# Side-chain changes in a nanobody against a surface-adhesin protein E-like domain

The target is a surface-adhesin protein E-like domain-containing protein from Gemmatimonadota.

Target sequence: MKASMLVVIGSVLLASPAAAQKLVEIGKTSVGTPVFLEANSVRRANGITTATVRVRLQPPLKHALGDLRSSRTIAMVDCAKQTVATKESWYYLDDAGKKVGMHKEVKIPGFGPSFKGSLADVAMRHLCATPQPR

Starting nanobody, numbered sequentially along the chain: QVQLVETGGGLVQAGGSLRLSCATSGFTFRTLAMGWYRQAPGKERELVASITSGGSTDYADSVKGRFTISRDNAKNTISLEMNSLKPDDTAVYYCNIDLRLDTVFYNWGQGTQVTVSS

A model of the two together, with the target as the first chain:
Amino acid sequence: MKASMLVVIGSVLLASPAAAQKLVEIGKTSVGTPVFLEANSVRRANGITTATVRVRLQPPLKHALGDLRSSRTIAMVDCAKQTVATKESWYYLDDAGKKVGMHKEVKIPGFGPSFKGSLADVAMRHLCATPQPR
Amino acid sequence: QVQLVETGGGLVQAGGSLRLSCATSGFTFRTLAMGWYRQAPGKERELVASITSGGSTDYADSVKGRFTISRDNAKNTISLEMNSLKPDDTAVYYCNIDLRLDTVFYNWGQGTQVTVSS
């Protein structure tokens, strides 16, 4: 490959920003719902891990503006205490997450346990098992 | 804001009764199954009662026949009537959605303390 062509093709092939923004399946709930992580979203500070999790809602949740078909949630995890809270959530009218039907923001996150096989449990087990840079 | 506020706890003698209430704000509970949980010192938080959006109920064996869960969708509240209380019922009580639901993240409230003296 020529140097100039490699630079252009290499940047596209090594689309590290795009790969870092990829959705990564991190597990399934007890009823088989796939749970996805935005891989570039993980932040760790003050003993709390924060990450963005995405899910297709099957069946859709009924809502005044229409059926909510997918969600995007900023989850907060305390791995030492094995507890989870939610900082912010978007619920979308479409699978791709383009039309917001409901948005929830939490001023004071309410940490507590997750239960085996739940969405929160899948997220916590993944985030607490993953080595973190300091 | 999404808030869960548990009230109605207190100190009661064995055999007594309490009624817990859970007020919610910032979202609709009409379509969600709800539950009451409890956590005694040194133990894991456990589901003790659940109620579907349609009103079907389920209970942990340790509370069957003594506890009654109910919901008022117009007021966005759920309640737990607790009768024939035992010292083993001493715990912090929390309401939440039925966390076996695999599509929704939720936050915990502060809970309400129930203490049953022997």

All structures and all gains or losses in binding are computed predictions, unconfirmed by experiment.

## Step 1

Changing the binder's Asp102 to Phe, in CDR3, is predicted to weaken binding. The aspartate hydrogen-bonds to target Thr29 and lies against Thr29 and Val31, whereas the ring finds no stable partner. The pose shifts, and binder Asn107 loses its hydrogen bonds to the target backbone at Thr86 and Gly110, which may be the greater cost. The starting design remains the current lead.

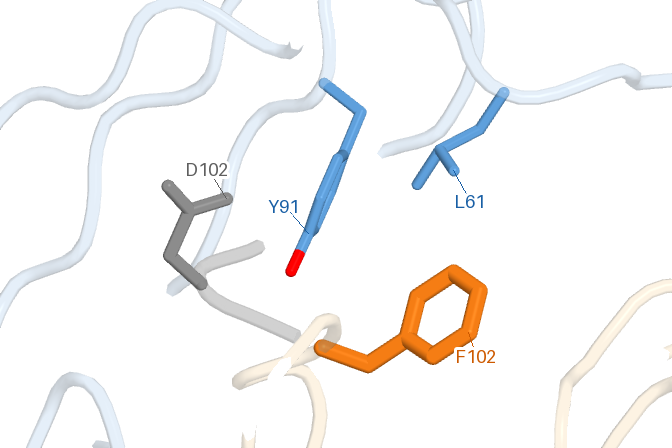
Asp102 to Phe near target Leu61 and Tyr91, with the old binder overlaid on the new pose (old side chain gray, new orange, target residues blue). Here and below, any dashes link polar atoms that lie close in one sampled model; the description keeps to bonds found in a majority of the models.

## Step 2

With Asp102 to Glu, predicted affinity increases. Glutamate keeps the charge and adds a methylene, but it gives up the contacts with target Thr29 and Val31 and forms no lasting replacements. The contacts do not explain the gain. This variant becomes the current lead.

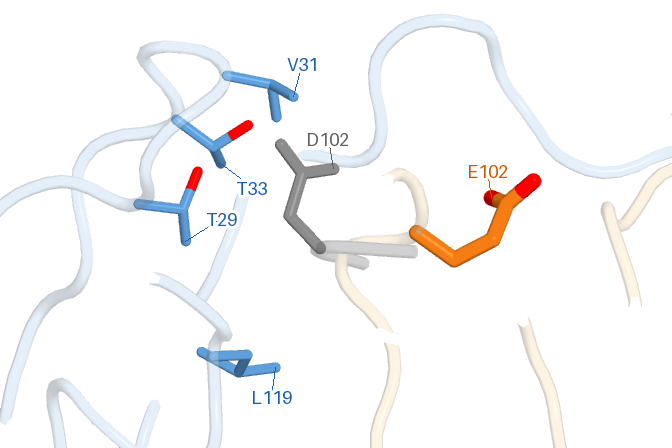
Asp102 to Glu, with target Thr29, Val31, Thr33 and Leu119.

## Step 3

Combining Arg100 to Met, Leu101 to Glu, Tyr106 to Val and Asn107 to His ranks far worse, and the complex cannot be modelled reliably. In the current lead, the first three of these CDR3 residues only graze the target. Asn107 does more, hydrogen-bonding to target Thr86 and to the backbone of both Thr86 and Gly110. Its loss is a plausible cause, though no change is isolated.

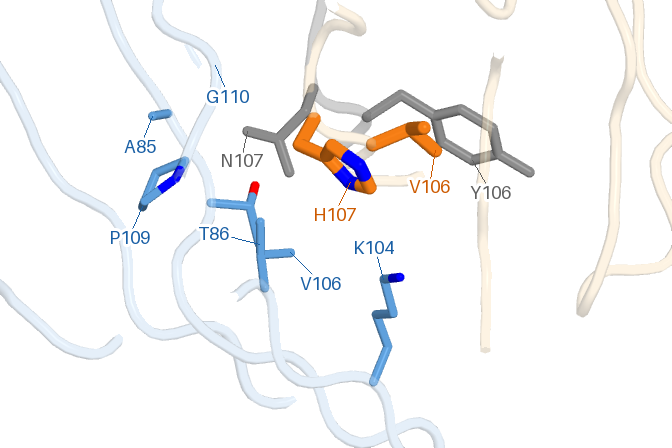
Asn107 to His and Tyr106 to Val, with target Thr86, Lys104, Pro109 and Gly110.

## Step 4

Thr28 to Gln, Leu99 to Asn, Val104 to Ala and Asn107 to Val together sharply decrease predicted affinity, leaving no dependable pose. In the current lead, Thr28 in CDR1 meets target Met102, while Leu99 and Val104 rest against target Phe115 and Tyr91. The variant trims nonpolar surface beside both rings, and Val107 has no side-chain hydrogen-bonding groups. Any of these losses could contribute.

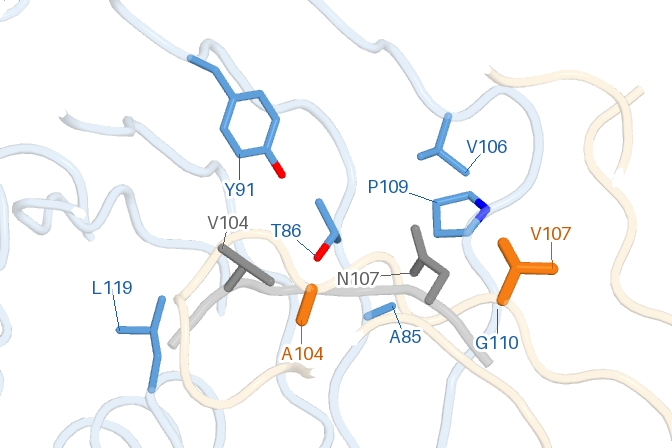
Asn107 to Val and Val104 to Ala, with target Thr86, Tyr91, Gly110 and Leu119.

## Step 5

The set Phe27 to Asp, Arg100 to Val, Phe105 to Tyr and Asn107 to Thr is predicted to weaken binding greatly. Its placement on the target is uncertain. Binder Phe27 normally lies against target His63 and Met102, and Phe105 occupies a largely nonpolar pocket formed by target Val53, Thr73, Ala75, Val84, Thr86, Leu119 and Ala120. A hydroxyl may be costly to bury there, but the accompanying changes prevent a firm attribution.

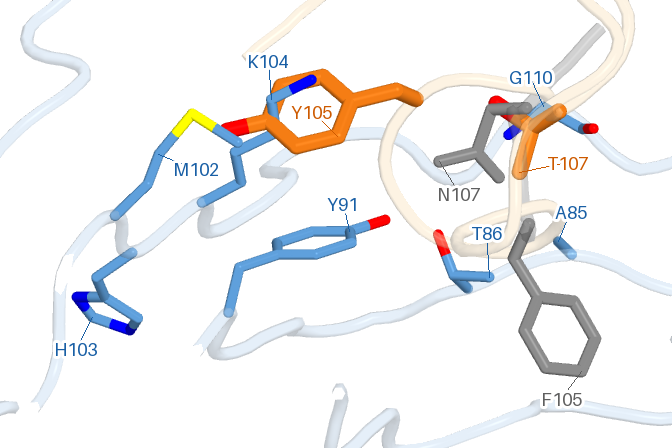
Phe105 to Tyr and Asn107 to Thr, overlaid on the earlier pose, with target Thr86, Tyr91 and Gly110.

## Step 6

A variant carrying Thr31 to Ser, Leu99 to Asp, Val104 to Leu and Phe105 to Ala ranks much worse and has no trustworthy pose. The replaced residues contact target Lys62, Phe115, Tyr91 and the nonpolar pocket, respectively. Removing the pocket's ring is the likeliest cause, although this step cannot separate the changes. The Glu102 design is still the current lead.

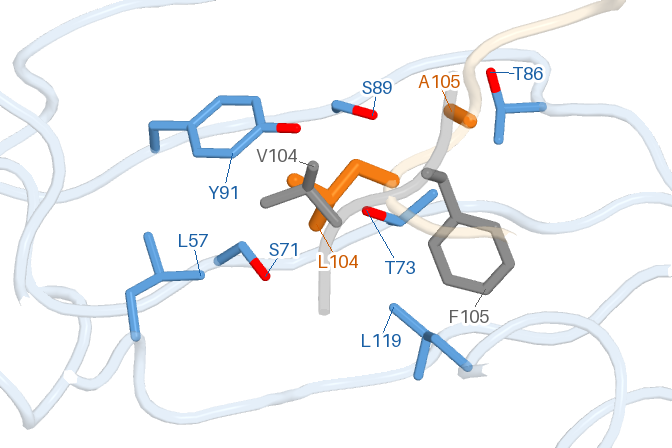
Phe105 to Ala and Val104 to Leu, overlaid on the earlier pose, with target Thr73, Tyr91 and Leu119.

## Step 7

Tyr106 to Gly alone causes a large decrease in predicted affinity. The tyrosine only brushes target Lys104, and the glycine even gains a backbone hydrogen bond to target Thr86, so direct contacts do not account for the result. The aromatic side chain may help hold CDR3 in shape.

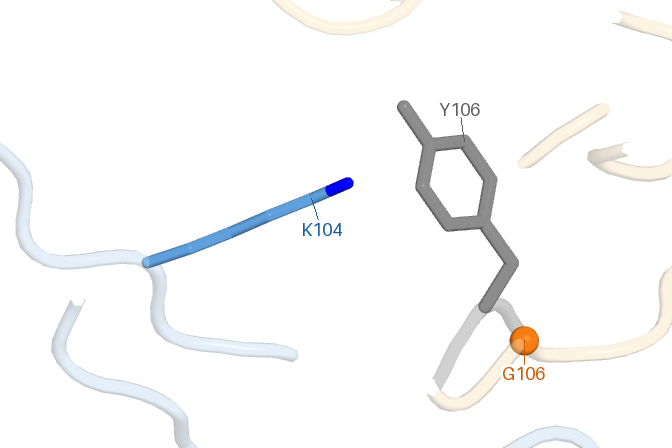
Tyr106 to Gly, with target Lys104.

## Step 8

Changing Val104 to Phe is predicted to weaken binding substantially. Valine sits against target Tyr91, while the larger ring makes only glancing contact with Tyr91 and Leu119. Next door, binder Thr103 moves from target Thr33 to Leu57. The site may suit a compact aliphatic group better than a broad, rigid ring.

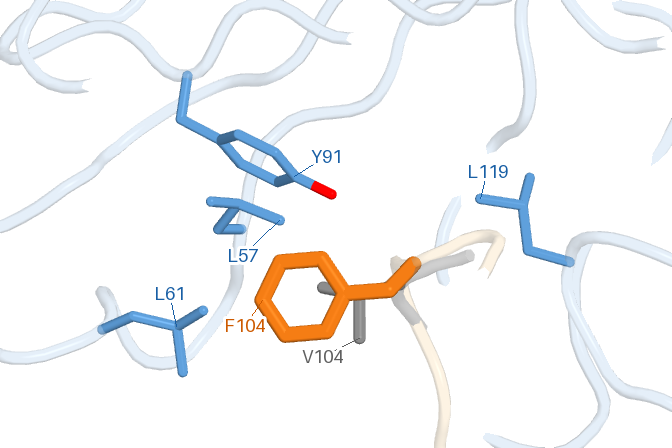
Val104 to Phe, with target Leu57, Leu61, Tyr91 and Leu119.

## Step 9

Thr31 to Ser, Leu99 to Glu, Glu102 to Met and Val104 to Ile together increase predicted affinity. Where Glu102 had no settled partner, methionine lies against target Thr29, Val31, Gly117 and Ser118, and its backbone hydrogen-bonds to that of target Leu119. A flexible, nonpolar chain plausibly fits this shallow collection of small residues.

Binder Ser31 now hydrogen-bonds to the backbone of target Lys62. Glu99 retains the contact with target Phe115, and Ile104 lightly touches target Leu57, Tyr91 and Leu119. Binder Asn96 and Ile97 also reach Phe115 and Thr103 gains target Val55, while Phe105 and Asn107 lose contact with target Thr86 and Pro109, respectively. No single change can be credited, and all four pass into the current lead.

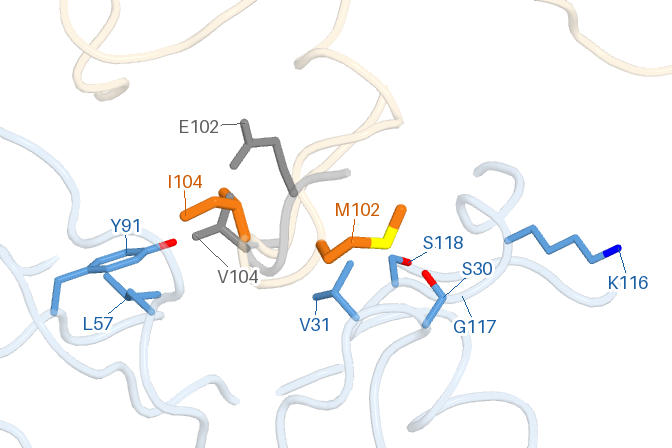
Glu102 to Met and Val104 to Ile, with target Val31, Leu57, Tyr91, Gly117 and Ser118.

## Step 10

Asn107 to Gln ranks far worse, and no reliable complex emerges. Glutamine offers the same amide one methylene farther out. Because asparagine bonds to the target backbone at Thr86 and Gly110, this suggests that the site requires a precise reach as well as polarity.

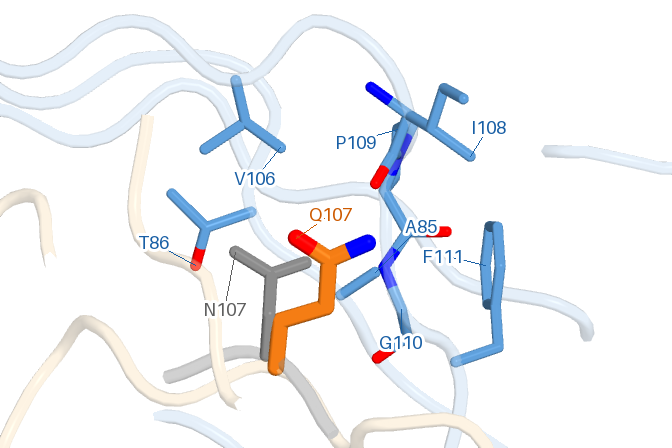
Asn107 to Gln, overlaid on the earlier pose, with target Thr86, Pro109 and Gly110.

## Step 11

With Asn96 to Met, at the base of CDR3, predicted affinity decreases steeply and the pose becomes uncertain. The asparagine sits against target Phe115. Methionine might seem a natural partner for that ring, but its longer chain may crowd a space already lined by binder Tyr37, Ile97 and Trp108.

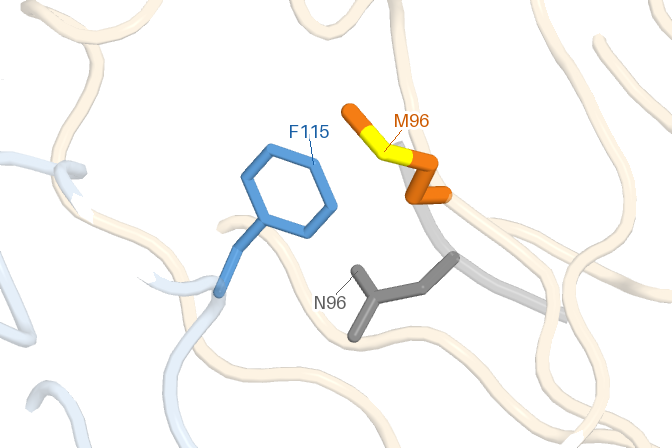
Asn96 to Met, with target Phe115.

## Step 12

Asp98 to Tyr is predicted to weaken binding. The aspartate just reaches target Phe115, and the tyrosine makes no persistent contact. Binder Leu101 gains target Val31 and Pro59, but Asn96 and Ile97 leave Phe115, and binder Leu32 leaves target Leu61. The cost therefore seems indirect, arising from rearranged loops.

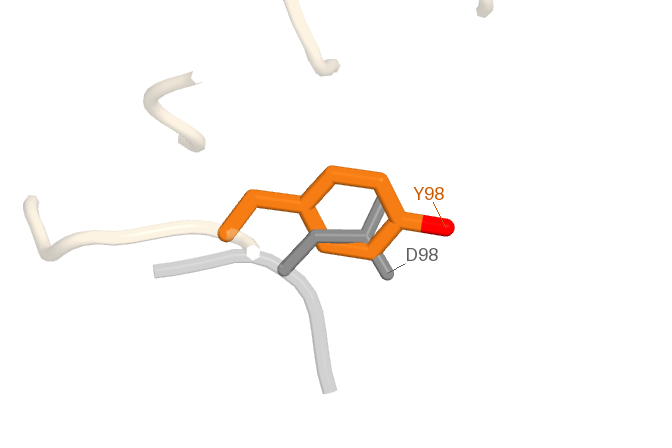
Asp98 to Tyr, with no target residue close enough to be drawn.

## Step 13

On its own, Phe105 to Ala ranks far worse, with no credible pose. A methyl group cannot fill the pocket around target Val53, Val84 and Leu119 as the ring does. This supports reading Phe105 as a hydrophobic anchor, whose removal could by itself explain step 6.

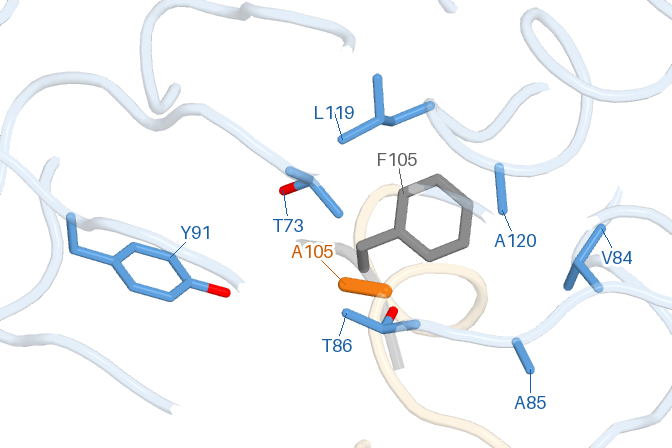
Phe105 to Ala, overlaid on the earlier pose, with target Thr73, Val84, Leu119 and Ala120.

## Step 14

Predicted affinity decreases when Thr28 to Glu, Ile97 to Val, Met102 to Asn and Tyr106 to Leu are combined. Glu28 trades target Met102 for faint contacts with Lys62 and His63, and the shorter Val97 loses target Phe115. Asn102 gives up the methionine's contacts and merely skims target Gln58 and Pro59.

In the current lead, Tyr106 lies against target Val84, Phe115 and Ala120 and hydrogen-bonds to Thr86 and the Phe115 backbone. Leu106 keeps none of this. Binder Glu99 gains hydrogen bonds to target Ser118 and the Phe115 backbone, which apparently do not offset the losses.

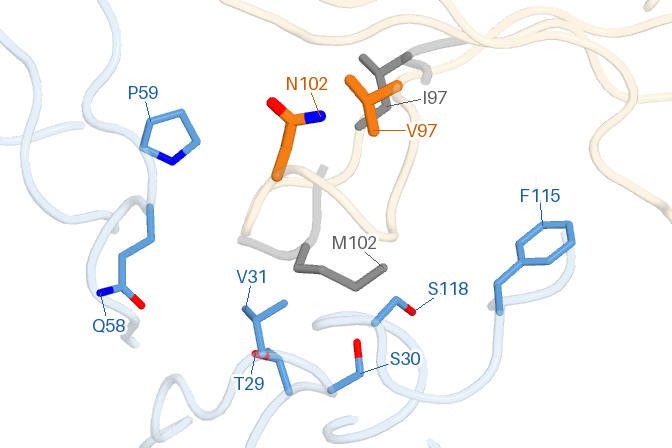
Met102 to Asn and Ile97 to Val, with target Val31, Gln58, Pro59 and Phe115.

## Step 15

Taken alone, Tyr106 to Leu is predicted to weaken binding severely, and the pose is unresolved. Leucine is hydrophobic but lacks the ring and hydroxyl that probably suit the surface around target Phe115. The same change comes with a milder loss in step 14, so these effects do not appear to add simply.

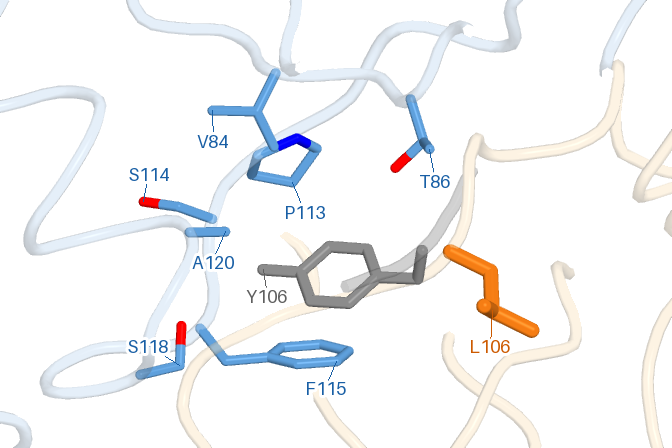
Tyr106 to Leu, overlaid on the earlier pose, with target Val84, Thr86, Phe115 and Ala120.

## Step 16

Leu32 to Tyr, in CDR1, ranks much worse. The leucine makes a nonpolar contact with target Leu61, whereas tyrosine holds no stable contact and the binder adopts a different pose. The larger, more polar side chain probably does not fit the original arrangement.

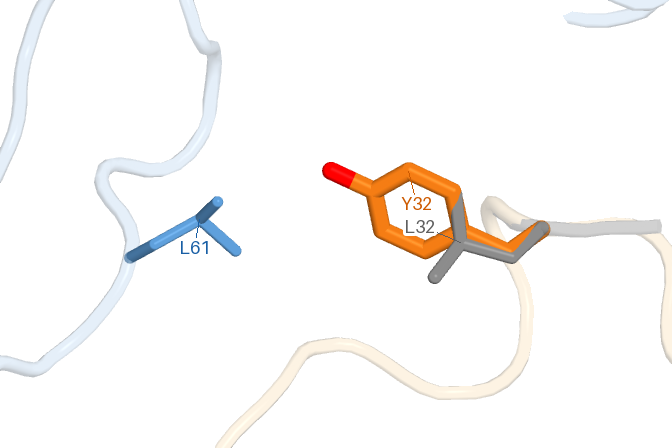
Leu32 to Tyr beside target Leu61, with the old binder overlaid on the new pose.

## Step 17

Phe27 to Gln, Glu99 to Val, Met102 to Phe and Asn107 to Lys together bring a large decrease in predicted affinity, with no well-defined pose. Phe27 has only a marginal contact with target Lys104, but the other changes disturb partners of target Phe115, Leu119 and Thr86. Lysine's length is suspect at position 107, given the glutamine result, though the causes cannot be separated.

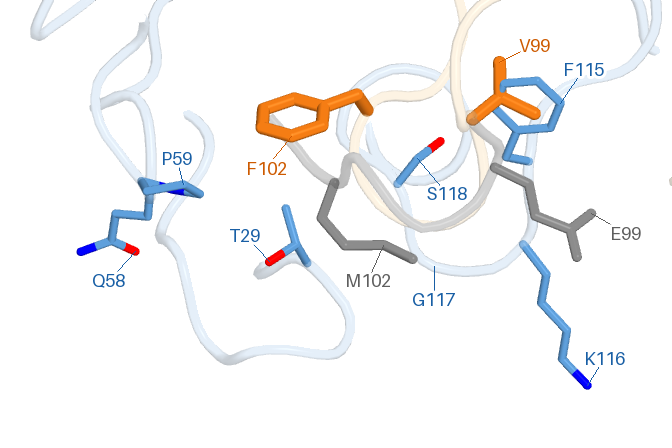
Met102 to Phe and Glu99 to Val, overlaid on the earlier pose, with target Thr29, Phe115 and Ser118.

## The resulting design and the target's preferences

The best design is that of step 9, carrying Thr31 to Ser, Leu99 to Glu, Asp102 to Met and Val104 to Ile. It ranks far better than the start, and its interface is predicted with confidence.

Final sequence: QVQLVETGGGLVQAGGSLRLSCATSGFTFRSLAMGWYRQAPGKERELVASITSGGSTDYADSVKGRFTISRDNAKNTISLEMNSLKPDDTAVYYCNIDERLMTIFYNWGQGTQVTVSS

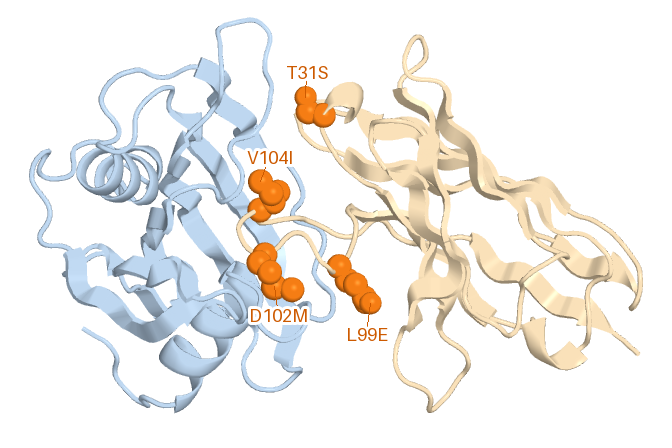
The final complex, with the target pale blue, the binder pale orange and side chains that differ from the start as orange spheres.

The predictions favor an interface carried by the end of CDR3: Phe105 filling the target's nonpolar pocket, an aromatic Tyr106 beside target Phe115, and the short amide of Asn107 bonding to the target backbone at Thr86 and Gly110. Framework Trp108, never varied, continues this contact along target Gly110 to Pro113.

Around that core, they favor a small Asn96 against target Phe115, an aliphatic Leu32 against target Leu61, and valine or isoleucine at binder position 104. The binder's flexible Met102, with Ser31 and Glu99, is supported only in combination. The changes to avoid are shrinking the rings at binder positions 105 and 106, lengthening Asn96 or Asn107, and introducing aromatic bulk at positions 32, 98, 102 or 104.